Designing a minibinder against a Myxococcales cell wall hydrolase

The target is a cell wall hydrolase from a Myxococcales bacterium.

Target sequence: MANPKHLTPEEMYALAAFSILEGSPDLADTHAQLKVAAVVINRTNASNWKREFGSGVLDQLFARGQFEVQTRYGLDREDFGSLDLAAQALADAKAGLSAQWAREKMINFMRDAANTEKYTAAATEIGDATGFRGDGRTNTFRRESRYDDANIGSKQPSSLVVDWPRGTTPPF

Starting binder: MLRALLDFLERLRRRVQRAQREVIAIWDEARGYGPGGSGRRRPEKLSPEEEAIYRAIQFFRRPARILYLLEQIVERLMR

A model of the two together, with the target as the first chain:
């Protein structure tokens, strides 16, 4: 049985925002969002991706040119230091999305990412994929390179959970 | 009154964001297709032109974020 992957709040906020932006036009479709997140996790485990961009979730998310939404809107690590900042960044990047709605969608993502059944369903569906391509409605997932480690998907965690700093209250 | 300060900060942030959107339009033209992230990645490094446009986008993003943080402080003081 795989173990949960523990993310910092910053890592989770950035992962949630990027996954929501890339996942689906339907912001209620957290399954589509979790599949994007699982690709990011695969990249953190893939030899070529780690060598090129680094082994951390933030390294992969902020790799210049890898996420069009990051470069197009100028997102950086400082946008994700708190849930409210991250929700505002998401709302700034998504036309018609208020910060209040963005915050709600991020909370929904984080709850589903922490749910073993929901996360493993998404992770299993994408398998070893390290890339995806959308047609404006749905994403198609693919392995970017045959140079990546075999069975990268077998290194997926059971869920993604936040390590809240000791002595703090989770914002939700 | 703090309400007037909050309104001023919001207006200023909106002006900065409008300027940013003008630069984003230039980015969209440079990428050869409209916004809407098709998932059709341009896989490699940004060209020098794209790099310059990206830095201009960040130039406006950063002050917009600062203004938002100031708005949050003012709202907290109004409670």
């Amino acid at each position: 049985m795989a173990n949960p992957k523990h993310l910092t709040p910053e890592e989770m906020y950035a992962l949630a925002a990027f996954s929501i932006l890339e996942g689906s036009p339907d912001l209620a479709d957290t399954h589509a969002q979790l599949k994007v997140a699982a690709v990011v996790i695969n990249r953190t485990n893939a030899s070529n991706w780690k060598r090129e961009f680094g082994s951390g979730v933030l390294d992969q998310l902020f790799a210049r040119g890898q996420f069009e939404v990051q470069t197009r809107y100028g997102l950086d690590r400082e946008d994700f230091g708190s849930l409210d900042l991250a929700a505002q960044a998401l709302a700034d990047a998504k036309a018609g999305l208020s910060a209040q709605w963005a915050r709600e969608k991020m909370i929904n993502f984080m709850r589903d990412a922490a749910n073993t059944e929901k996360y493993t369903a998404a992770a299993t569906e994408i398998g070893d994929a390290t890339g995806f391509r959308g047609d404006g409605r749905t994403n198609t997932f693919r392995r970017e390179s045959r140079y990546d480690d075999a069975n990268i998907g077998s290194k997926q965690p059971s869920s993604l959970v936040v390590d809240w700093p000791r002595g703090t209250t989770p914002p939700f | 009154m703090l309400r007037a300060l909050l309104d001023f900060l919001e207006r200023l942030r909106r002006r900065v964001q409008r300027a940013q959107r003008e630069v984003i339009a230039i980015w969209d033209e440079a990428r050869g297709y409209g916004p809407g992230g098709s998932g059709r990645r341009r896989p490699e490094k940004l060209s020098p032109e794209e790099e310059a446009i990206y830095r201009a986008i960040q130039f406006f993003r950063r002050p917009a974020r600062i203004l938002y943080l100031l708005e949050q402080i003012v709202e907290r003081l109004m409670r």

All structures and binding effects here are predictions from computer models, not measurements.

Trial 1. Do D28N and Y54S cost us anything in binding?

Prediction: Yes, binding weakens. In the binder's first helix, neutral N28 loses the salt bridge to target R72. In the second, S54 finds new hydrogen bonds but cannot lie against target R64 as tyrosine does. Either loss could matter, and the parent sequence stays.

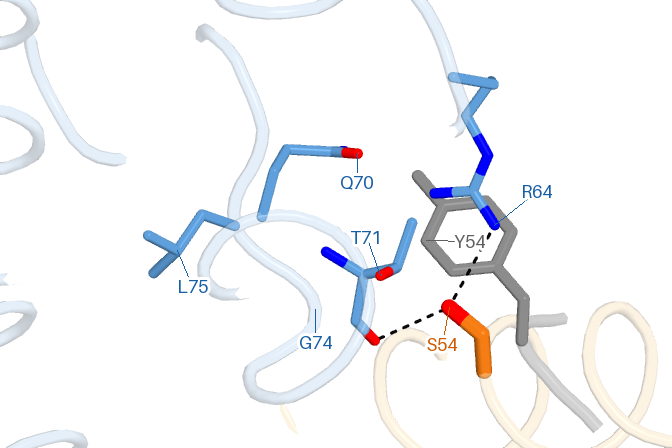
Y54S near target R64, Q70 and T71, with the old side chain gray, the new one orange and target residues blue. The close-ups each come from a single predicted structure, whose polar contacts are dashed; only those that persist from model to model count as bonds in the text.

Trial 2. Say we engineer R40S, P43S and E44R into the binder's loop. Gain, loss or no real change?

Prediction: Gain. R40 only grazes target R133, whereas S40 nestles against target F67 and F132 and hydrogen-bonds to R43 and the F132 backbone. Binder S43 and R44 make only light contact. A small serine may let the loop settle closer. All three changes enter the parent sequence.

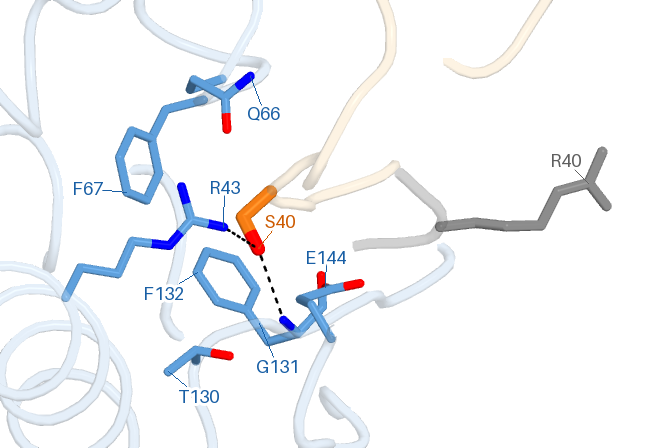
R40S near target R43, F67 and F132, with the old binder laid onto the new pose.

Trial 3. What's the verdict on Q17I and Y68W?

Prediction: Favorable, with improved binding. In the first helix, I17 trades a hydrogen bond to target D92 for packing. In the second, the larger W68 ring keeps target L85 and Q88, reaches D84 and hydrogen-bonds to Q88. Binder R21 also engages target A91, D92 and A95. Broader coverage may explain the gain, and both changes carry forward.

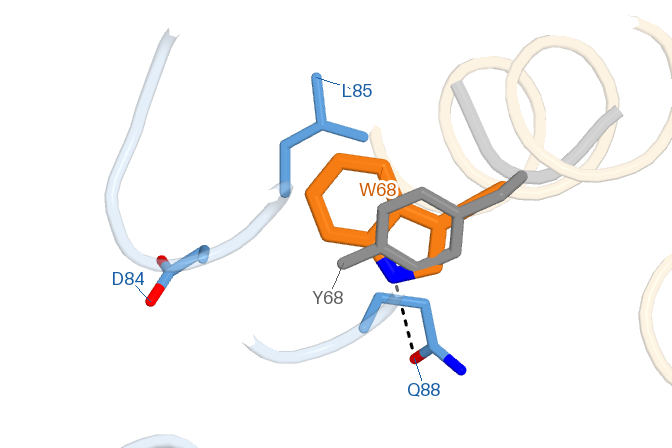
Y68W beside target D84, L85 and Q88.

Trial 4. Is the variant with R42Y, Y54A and R61Y a downgrade from the parent sequence?

Prediction: Yes, a large one. Loop residue Y42 touches more of the target, but A54 gives up tyrosine's packing and its hydrogen bond to target Q70. On the second helix, Y61 hydrogen-bonds to target D79 but cannot replace arginine's salt bridges to D79 and D92. The helix losses probably outweigh the added contact.

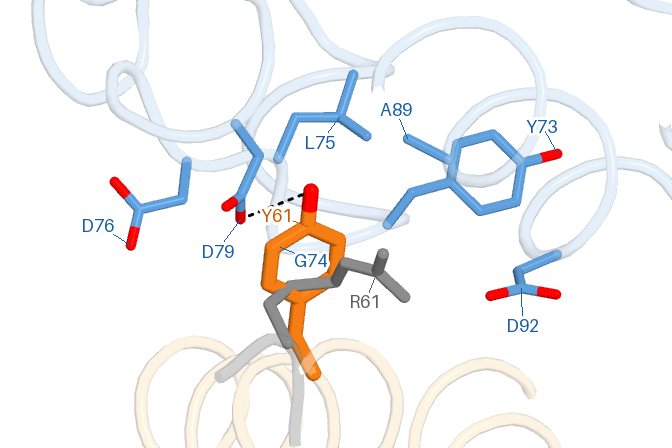
R61Y near target D76, D79 and D92.

Trial 5. With R13K, G39A, R42Q and Q58I, does the binder hold more tightly or more loosely?

Prediction: Far more loosely. Binder K13 loses the salt bridge to target D92. In the loop, A39 loses a backbone hydrogen bond to target E22, and Q42 loses touch with E144. Nonpolar I58 cannot hydrogen-bond to the target's L75 backbone. No single loss can be blamed.

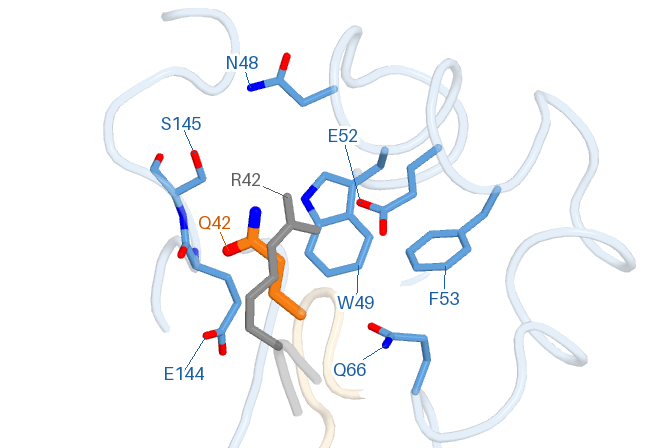
R42Q near target W49 and E144.

Trial 6. Is there a binding cost to R13W and E51Y?

Prediction: Yes, a heavy one. Both changes replace a charged helix residue with an aromatic ring. W13 merely brushes target D92, and Y51 rests against target R64. Each removes a salt bridge, which suggests that bulk is a poor substitute for charge here.

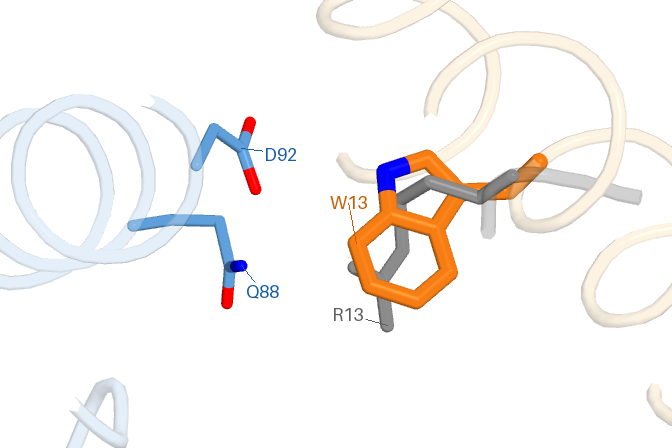
R13W near target Q88 and D92.

Trial 7. Suppose we introduce Q20M and Q58L. Gain, loss or no real change?

Prediction: Loss. In the first helix, M20 picks up packing against target D92. In the second, L58 still meets target G74 but, like isoleucine earlier, loses the hydrogen bond to the L75 backbone. Position 58 seems to need a polar tip, though neither replacement was tested alone.

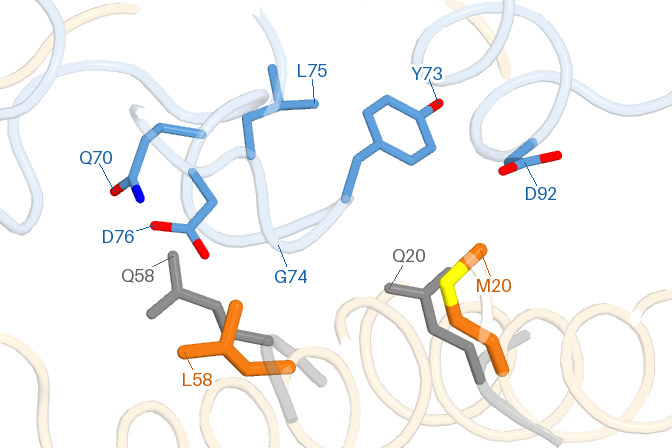
Q58L and Q20M near target G74, L75 and D92.

Trial 8. What's the verdict on W27Y, G39Y, R41Q and R42T?

Prediction: Favorable; binding strengthens. On the first helix, Y27 keeps tryptophan's packing and adds a hydrogen bond to target E68. The binder's loop rearranges. Q41 gives up a salt bridge to target E68 but removes a positive charge beside R133. T42 leaves target W49 to tuck against F67 and F132, hydrogen-bonding to the F132 backbone and E144. Y39 makes only glancing contacts. A closer loop fit may be responsible, and all four changes join the parent sequence.

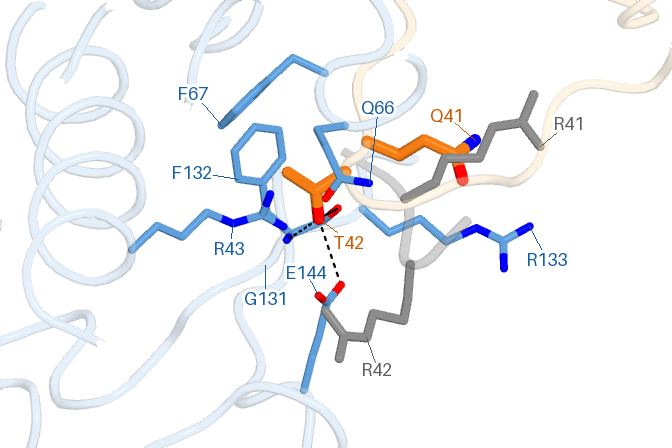
R42T and R41Q near target F132, R133 and E144, with the old binder laid onto the new pose.

Trial 9. Should I24D with S40E count as a downgrade?

Prediction: Yes, a severe one, and the model cannot place this binder with confidence. In the parent sequence, I24 lies against target Y73, while S40 fits against E22 and F132. Acids could put charge on a nonpolar contact and repel target E22, but without a reliable structure this is conjecture.

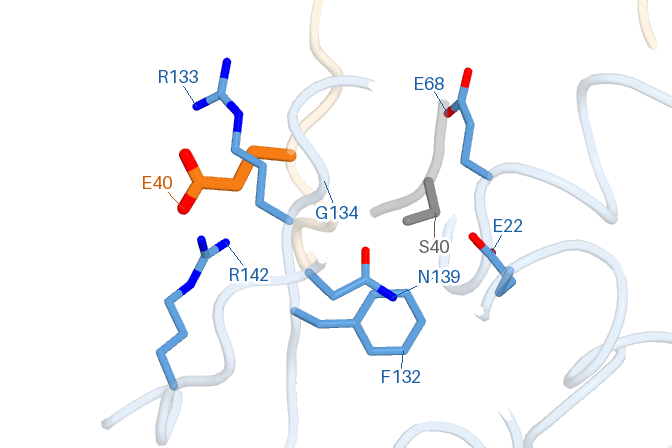
S40E near target E22, F132 and N139, with the variant laid onto the earlier design's pose.

Trial 10. Do I17F, R21T, D28T and L46N make binding tighter or looser?

Prediction: Much looser, again with no dependable bound structure. In the parent sequence, I17 touches target D92, R21 hydrogen-bonds to the A91 and D92 backbone, D28 pairs with R72, and loop residue L46 rests on T71. Disturbing these together may leave too little to hold the binder in place.

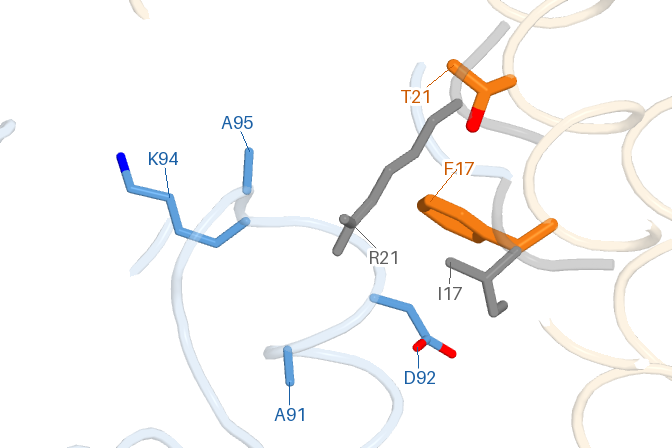
R21T and I17F near target A91, D92 and A95.

Trial 11. Do we give up any binding with R31K and R61M?

Prediction: Yes, a great deal. Although still positive, K31 on the first helix fails to keep the salt bridge to target E68. Neutral M61 touches target A89 but loses the bridges to D79 and D92. As with tyrosine earlier, this suggests the acidic patch favors a positive partner.

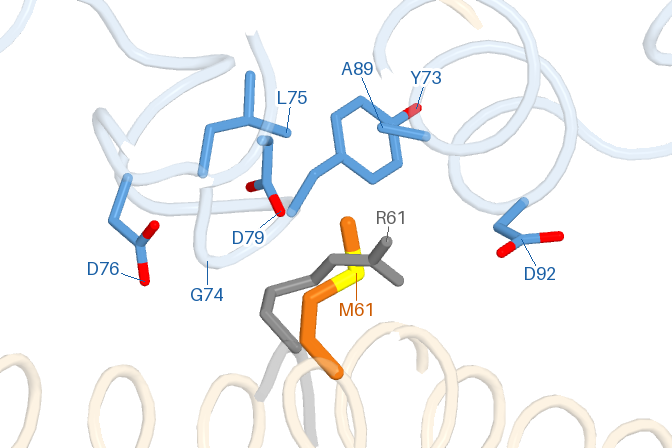
R61M near target D79, A89 and D92.

Trial 12. Say we make Y27W, Y39W, T42K and I57V. Gain, loss or no real change?

Prediction: Loss. Binder W27 drops the hydrogen bond to target E68, although W39 forms one through its backbone. V57 keeps contact with target Y73. The long K42 leaves threonine's site against target F132 and only skims Q66, a plausible source of the decline.

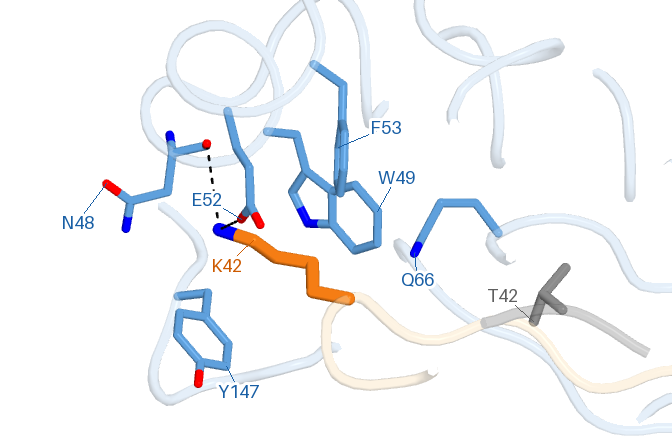
T42K near target W49 and Q66, with the old binder laid onto the new pose.

Trial 13. What's the verdict on S40Y, T42N and R44K?

Prediction: Unfavorable, with weaker binding. Bulky Y40 leans on target R133 but loses serine's hydrogen bonds to E22, G134 and N139. N42 loses threonine's hold on target F132, and K44 loses the salt bridge to E68. Serine and threonine appear to suit this close-fitting loop better.

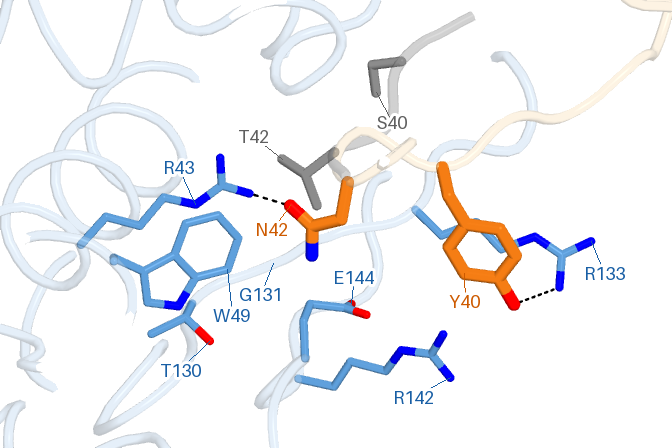
T42N and S40Y near target R43, R133 and E144.

Trial 14. Is the variant with Y27P, D28V and S38A a step down?

Prediction: Yes, a steep one. None of the new residues keeps a lasting contact. The binder loses Y27's packing on target E68, T71 and R72, D28's salt bridge to R72, and S38's contact with P25. Proline may also distort the first helix.

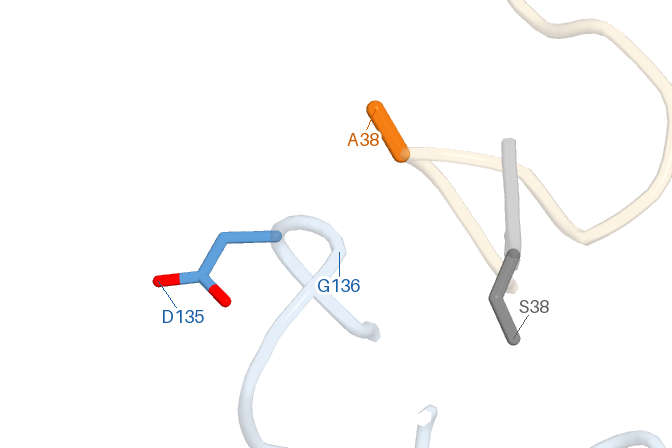
S38A near target D135 and G136, with the old binder laid onto the new pose.

Trial 15. Do R31H and R65V give a tighter or a looser binder?

Prediction: A far looser one. H31, shorter and mostly neutral, loses the salt bridge to target E68. On the second helix, V65 keeps contact with target L85 but loses the bridges to D76, E78 and D79. Leaving these acids without their arginines probably explains the drop.

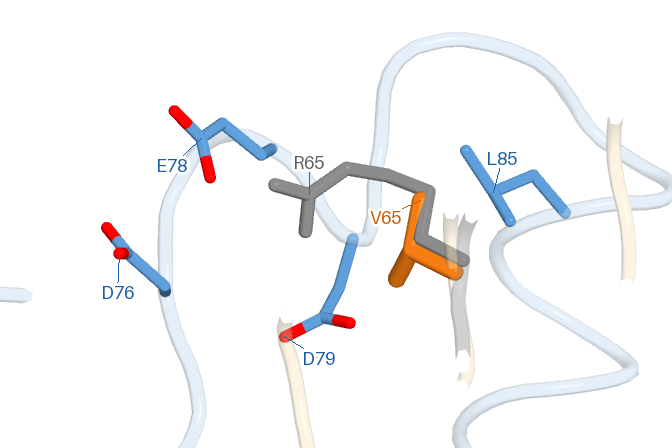
R65V beside target D76, E78, D79 and L85.

The best design is the one from trial 8, predicted to bind far better than the start. It carries Q17I, W27Y, G39Y, R40S, R41Q, R42T, P43S, E44R and Y68W.

Final binder: MLRALLDFLERLRRRVIRAQREVIAIYDEARGYGPGGSYSQTSRKLSPEEEAIYRAIQFFRRPARILWLLEQIVERLMR

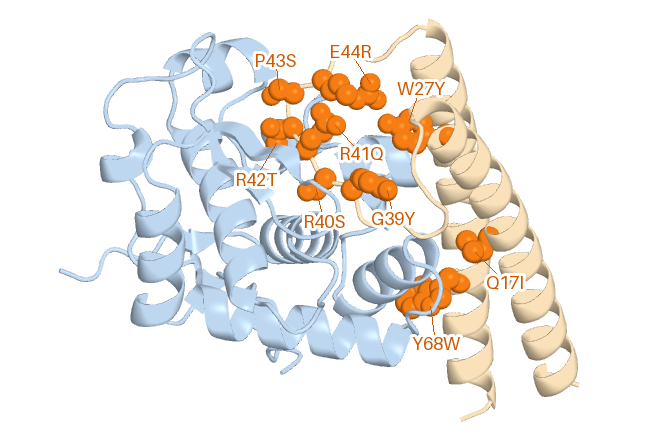
The final complex, with the target pale blue, the binder pale orange and side chains that differ from the start as orange spheres.

What does this target want? Every trial combines changes, so preferences at single positions are inferences. The predictions favor complementary charges on the binder's helices: R61 and R65 for the target's acidic patch of D76, E78, D79 and D92, R31 for target E68, and D28 and E51 for target R72 and R64. They favor aromatic rings that can also hydrogen-bond at binder positions 27, 54 and 68, nonpolar I24 against target Y73, and polar R21 and Q58 to meet exposed target backbone.

In the binder's loop, the predictions favor small hydroxyl-bearing S40, T42 and S43, which fit along target Q66, F67 and F132, with neutral Q41 beside target R133. They weigh against bulky or charged residues at 40 and 42, proline in the first helix, and trading the helices' salt bridges for neutral side chains. Even lysine may not stand in for arginine.